# Mutating a minibinder against a Bacteroidota peptidase domain protein

The target is a peptidase S24/S26A/S26B/S26C domain-containing protein from Bacteroidota.

Target sequence: MLQLLSERENEMYEPLQQPGATSGFPSPAQDYTQKRLHISQLLITDPTNTHYFRARGEELNKFHIRDNNILIVDKSIRLYHGATVICHAEGTWMIREVLLHQQDVLLSDKQNNLINLRHTQTRYTLWGVITWTCHNLHK

Starting binder sequence: MKLSDLGISEEQLEIALGHMITVLKLAGEDAVEGTMEIEDFTLIFELEEEGDSYTLTISLEPNEDSNQ

All structures and effects described here are computed predictions, and none comes from a binding measurement.

## 1. M36K

M36, on the binder's first strand, sits against target L42, L43, T131 and W132. Replacing it with lysine is expected to reduce affinity sharply. K36 keeps only target W132, the binder shifts, and its Q12 and H19 lose contacts along target L43 to T45. A charged amine is probably costly in this largely hydrophobic patch. The starting design remains the running best.

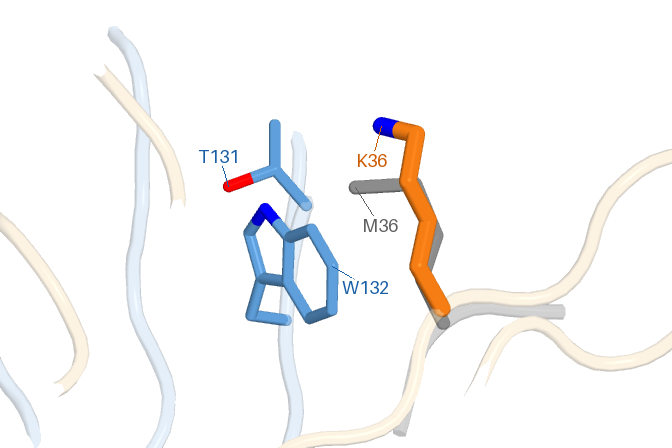
M36K beside target T131 and W132, with the old binder laid onto the new pose (old side chain gray, new one orange, target residues blue). In every panel, a dashed line is a polar contact in that particular model; only those that persist from model to model count as bonds in the text.

## 2. E39R

This mutant reverses the charge of E39, a binder loop residue that touches target K35. The modelled interaction gets weaker, and the mutation is dropped. R39 finds no lasting partner and the binder moves, losing the hydrogen bond from its H19 to target T45. Arginine may be repelled by the lysine that glutamate could approach.

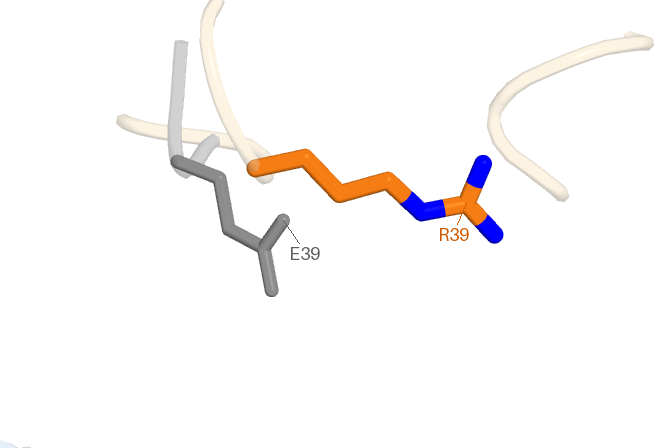
E39R, with the old binder laid onto the new pose and no target residue near enough to draw.

## 3. Q12I

Q12, on the binder's first helix, rests on target L43 and I44. Isoleucine here is expected to enhance affinity, so Q12I enters the running best. I12 touches the same two residues, while binder E39 loses touch with target K35. The gain likely comes from matching two aliphatic side chains with a third in place of a polar amide.

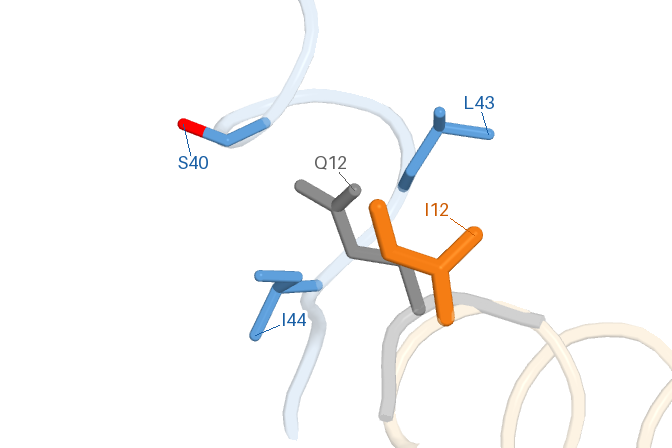
Q12I with target S40, L43 and I44.

## 4. E29L and M36E

Two binder residues change together: E29, which hydrogen bonds to target N136 from a loop, and M36, which covers target L42, L43, T131 and W132. The modelled interaction gets much weaker, and neither mutation is kept. The binder can no longer be placed reliably, so its new contacts are unknown. A charge at position 36 is a plausible cause, given M36K, but leucine also cannot make the side-chain hydrogen bond of E29, and the two effects are not separated.

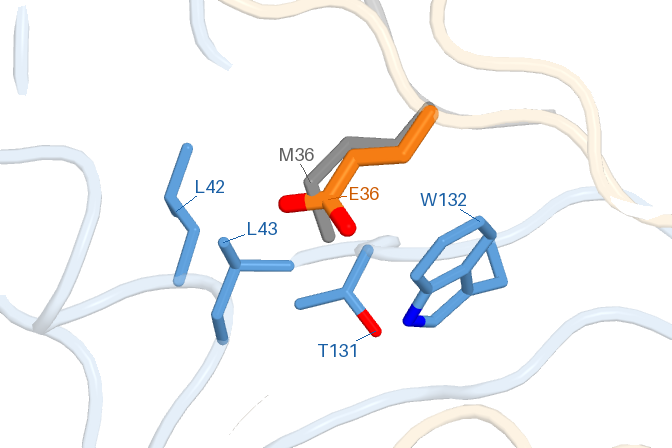
M36E laid onto the earlier pose, with target L42, L43, T131 and W132.

## 5. A27L

A27, on the binder's first helix, only grazes target R54 and I70. With leucine in its place, the modelled interaction gets stronger. L27 reaches target I70 and H135, and binder E39 regains its contact with target K35. The larger hydrophobic side chain seems to fill space that alanine leaves open. The running best now carries Q12I and A27L.

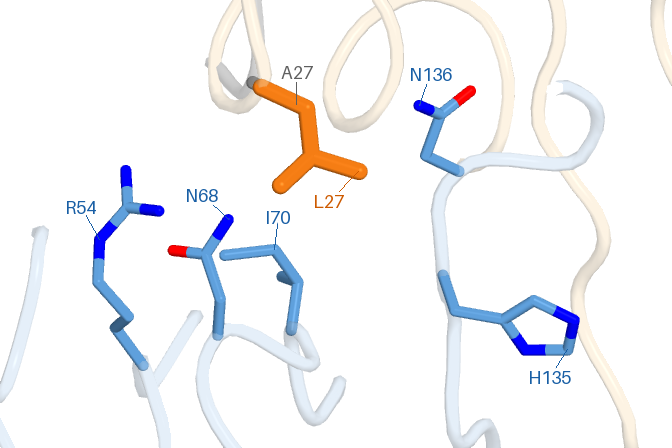
A27L among target R54, N68, I70, H135 and N136.

## 6. I15L and E46I

Binder I15 leans on target I44 from the first helix, and binder E46 meets target L137 from the second strand. Changing them to leucine and isoleucine, respectively, is expected to reduce affinity greatly. Both new side chains make only glancing contact with those partners. Hydrophobicity is apparently not enough when the shape fits poorly, although the loss cannot be assigned to either mutation alone. Both are discarded.

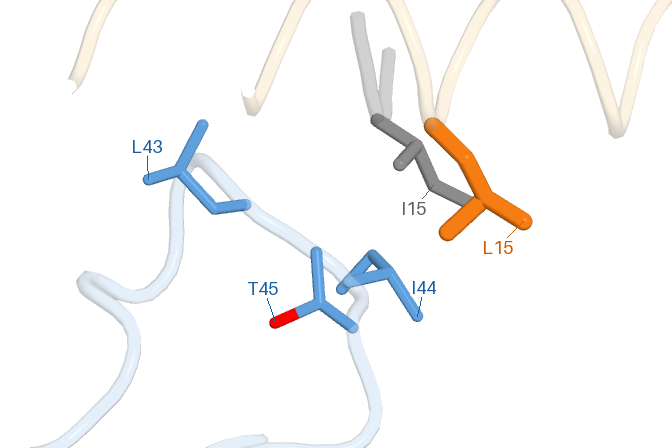
I15L with target L43, I44 and T45.

## 7. M36K

Lysine again replaces the binder methionine that contacts target L42, L43, T131 and W132, now alongside I12 and L27. The modelled interaction is far weaker than that of the running best, which stays unchanged. This time no dependable binding arrangement emerges. The gains on the helix do not appear to offset a charge in this patch.

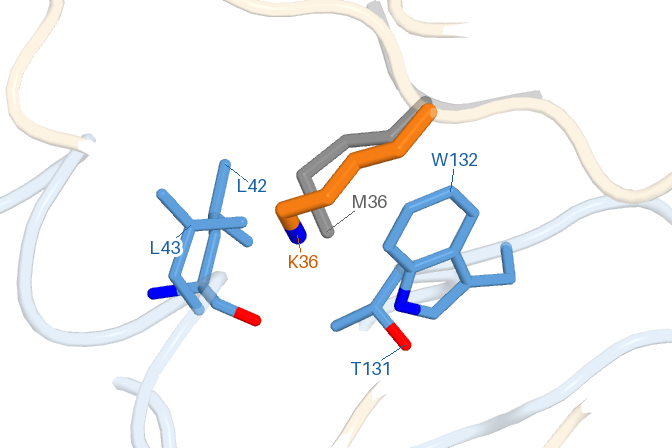
M36K laid onto the earlier pose, near target L42, L43, T131 and W132.

## 8. L26Y and M36K

L26, on the binder's first helix, touches target Y52 and has a backbone hydrogen bond with target R54. It becomes tyrosine, while binder M36, in the patch around target L43 and W132, becomes lysine. The pair is expected to reduce affinity steeply and is not carried forward. The binder's position is too uncertain for contacts to be read. M36K does the same by itself, so this mutant says little about Y26.

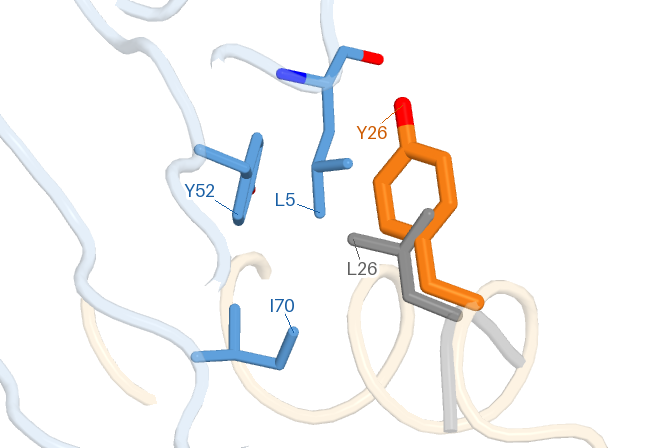
L26Y laid onto the earlier pose, with target L5, Y52 and I70.

## 9. H19V

H19, in the binder's first helix, lies against target T50 and I72 and hydrogen bonds to target Y52. Valine makes the modelled interaction much weaker, so histidine stays. V19 touches target I44, Y52 and I72 but cannot form the hydrogen bond. Elsewhere, binder M20 loses target W132 and binder A31 loses target H138, though binder I8 and I15 gain contacts. The site probably favors a ring that combines packing with a polar interaction.

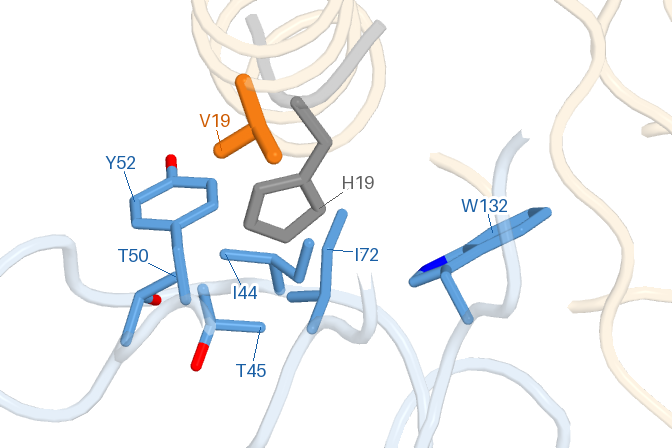
H19V among target I44, T45, T50, Y52, I72 and W132.

## 10. A16M and L26Y

Both mutations lie on the binder's first helix, where A16 scarcely reaches target W132, and L26 contacts target Y52 and shares a backbone hydrogen bond with target R54. Together they are expected to enhance affinity. M16 now rests on target W132, and Y26 adds target L5 and I70 while keeping the contacts that leucine made. Either could help by burying more nonpolar surface, and their shares are unknown. Both join Q12I and A27L in the running best.

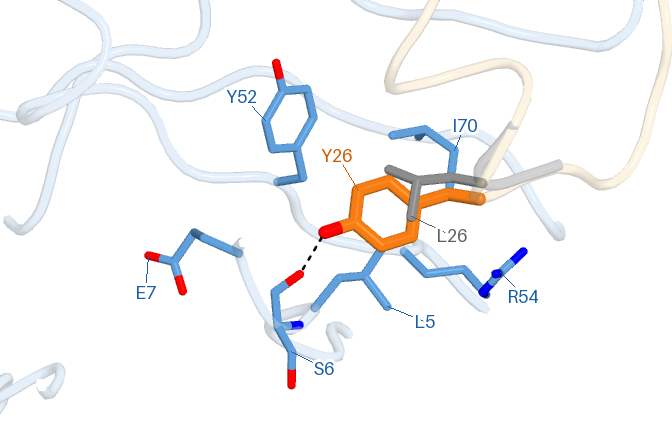
L26Y with target L5, S6, E7, Y52, R54 and I70.

## 11. M36Y

An aromatic side chain replaces binder M36 against target L42, L43, T131 and W132. The modelled interaction weakens greatly, and the mutant is set aside. No trustworthy placement of the binder is found. Tyrosine is uncharged, so charge cannot explain every loss at this position. The patch more likely needs a side chain that is both nonpolar and flexible, which neither a charged residue nor a rigid phenol supplies.

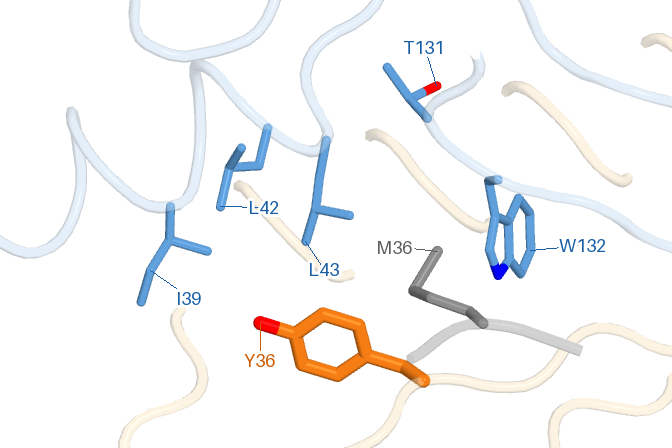
M36Y with target I39, L42, L43, T131 and W132.

## 12. M16R

Binder M16, which lies on target W132, becomes arginine. This is expected to reduce affinity by a wide margin, and methionine is retained. R16 still touches the tryptophan, but the binder repositions: its I12 and I15 leave the target's L43 and I44 patch, while its H19, I21 and Y26 pick up other contacts. The rearrangement may reflect the difficulty of housing a charged group on this hydrophobic face.

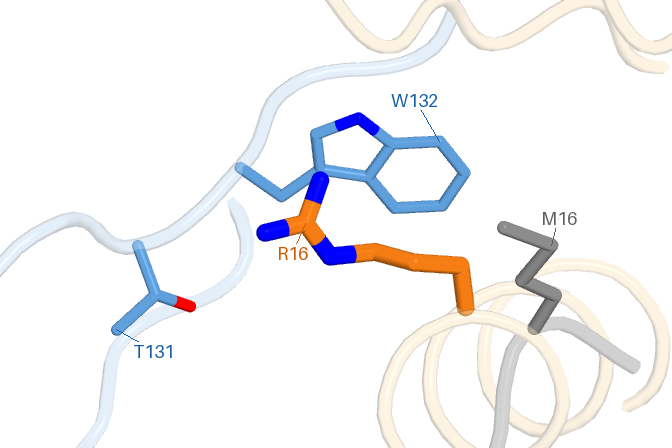
M16R near target T131 and W132, with the old binder laid onto the new pose.

## 13. G34A

G34, on the binder's first strand, brushes target W132, T133 and C134. Adding a methyl group leaves predicted affinity about the same, and the running best keeps glycine. A34 makes firmer contact with target W132, but binder M20 loses target W132 and C134. The gain and the loss plausibly cancel.

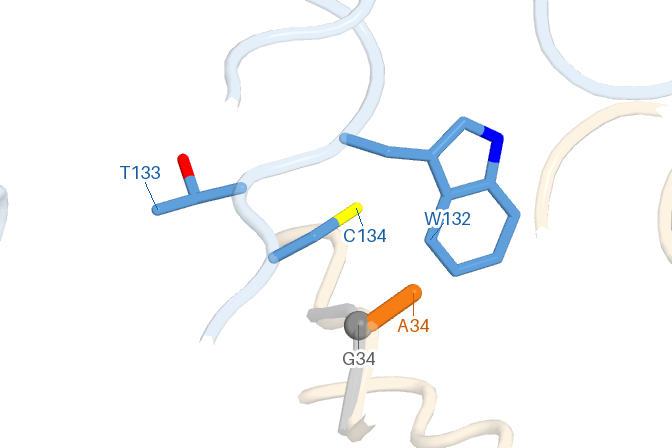
G34A beside target W132, T133 and C134.

## 14. E46Y

Tyrosine replaces binder E46, the second-strand residue next to target L137. The modelled interaction gets weaker, so the mutation is not adopted. Y46 still touches that leucine, and binder M1 and L27 gain contacts with target I39 and N136, respectively. These contacts do not explain the decline.

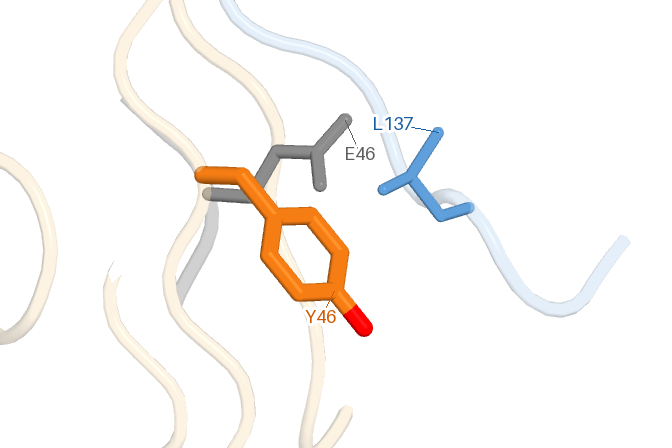
E46Y next to target L137.

## 15. L43Y

The binder's own L43, on its second strand, contacts target W132. Mutating it to tyrosine is expected to reduce affinity substantially, and leucine stays. Y43 remains on the tryptophan, but the binder shifts, separating its I15 from target I44 and its M36 from target L43. The larger, more polar ring probably cannot fit without displacing neighboring parts of the interface.

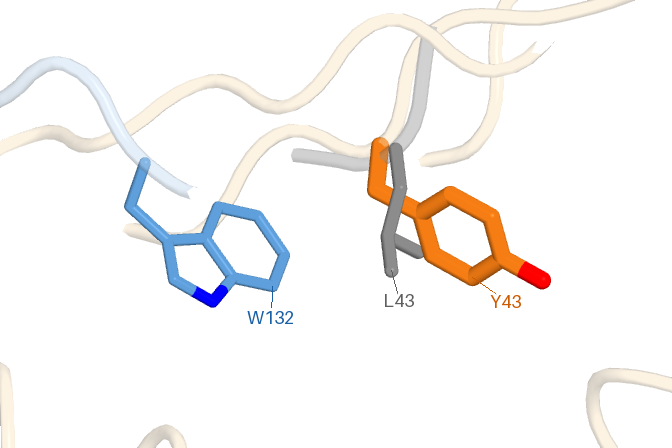
Binder L43Y beside target W132, with the old binder laid onto the new pose.

## 16. M16K

Lysine takes the place of binder M16 against target W132. The modelled interaction becomes far weaker, leaving the running best as it is. K16 keeps the tryptophan contact, yet the binder moves much as it does with arginine, and its I12 and I15 again lose their hydrophobic partners. Lysine and methionine are both long and unbranched, which points to charge as the likely problem.

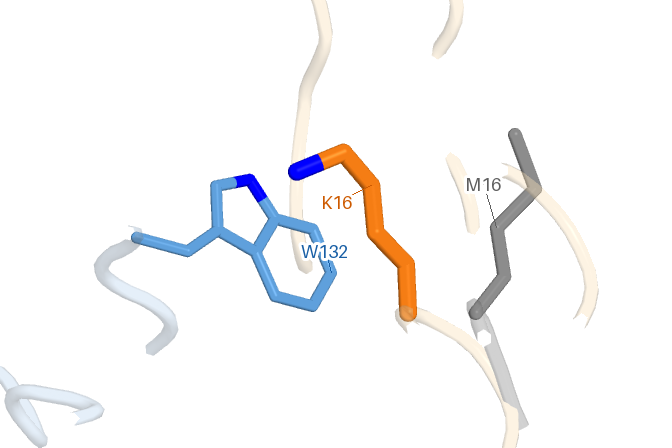
M16K beside target W132, with the old binder laid onto the new pose.

## 17. H19N

Binder H19, with its hydrogen bond to target Y52 and its contacts with target T50 and I72, becomes asparagine. The mutation is expected to reduce affinity and is not kept. N19 preserves the hydrogen bond but loses the other two contacts. The penalty is smaller than with valine, suggesting that the hydrogen bond matters and that the histidine ring adds useful packing on top of it.

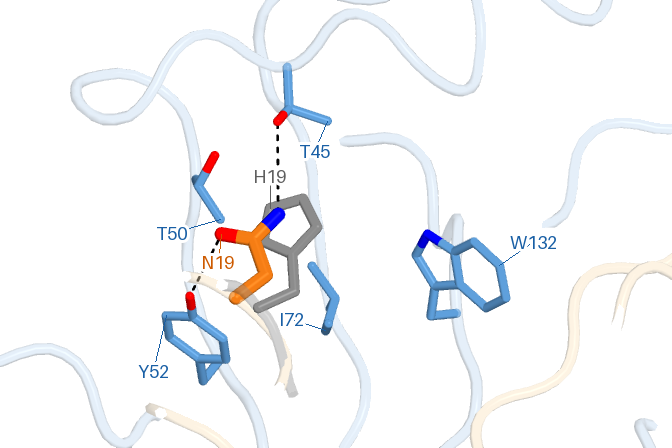
H19N among target T45, T50, Y52, I72 and W132.

## 18. E29D

In the running best, binder E29 hydrogen bonds to target N136 and forms a salt bridge with target K139. With aspartate there, the modelled interaction is essentially unchanged, and glutamate is retained. D29 makes the same contacts. The loop can apparently present a carboxylate to both partners from either side-chain length.

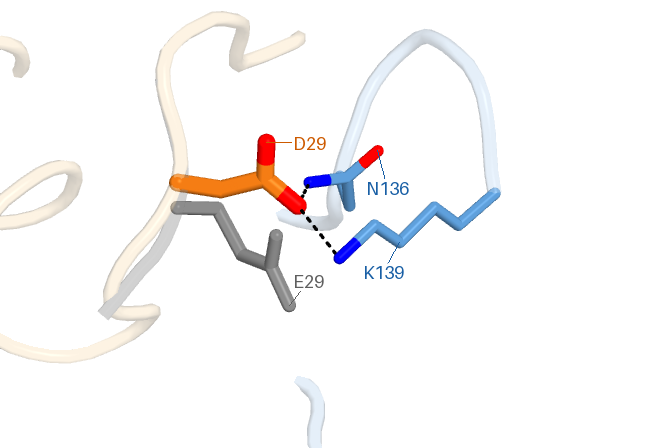
E29D with target N136 and K139.

## 19. V23M

V23, on the binder's first helix, nestles among target Y52, I70, I72 and C134. Methionine is expected to reduce affinity severely, so the mutant is rejected. The prediction does not settle on a reliable complex, leaving no new contacts to examine. Valine likely fills this hollow already, with little room for a longer side chain.

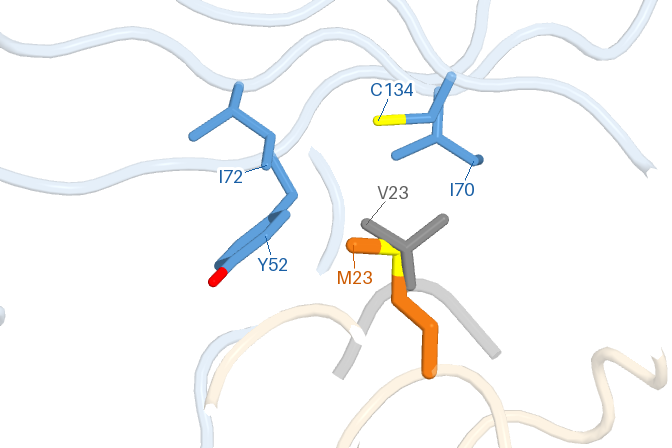
V23M laid onto the earlier pose, with target Y52, I70, I72 and C134.

## The final design

The overall best is mutant 10, which carries Q12I, A16M, L26Y and A27L, all on the first helix. Its modelled interaction is much stronger than that of the starting design, and its interface is predicted with confidence.

Final binder sequence: MKLSDLGISEEILEIMLGHMITVLKYLGEDAVEGTMEIEDFTLIFELEEEGDSYTLTISLEPNEDSNQ

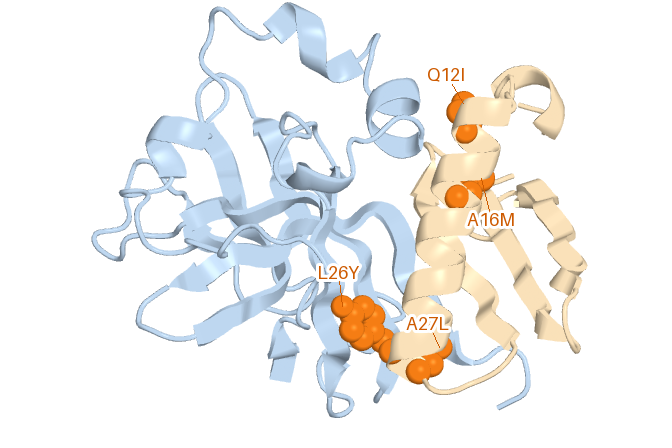
The whole final complex, with the target pale blue, the binder pale orange and the side chains that differ from the start as orange spheres.

## What this target wants from a binder

The predictions favor a largely hydrophobic helix face beside a strand that pairs with the target. Binder A31, E33 and T35 form backbone hydrogen bonds with target L137, H135 and T133. Along the helix, the favored design has isoleucines at 12 and 15 for the target's L43 and I44 patch, a compact valine at 23, and leucine at 27 for target I70 and H135. Methionine at 16 and tyrosine at 26 are supported as a pair. Histidine suits position 19, probably because it both packs and hydrogen bonds to target Y52.

Target W132 is a hub, contacted by binder M16, M20, M36, L43 and F45, and flexible, nonpolar methionine is the best of the residues tried at 16 and 36. At binder position 29, either acidic residue serves target N136 and K139.

The predictions argue against positive charge at binder positions 16, 36 and 39, tyrosine at 36, 43 and 46, methionine at 23, and valine or asparagine at 19. They favor adding nonpolar surface where the helix has room or meets hydrophobic residues with a polar amide, while leaving closely fitted side chains as they are.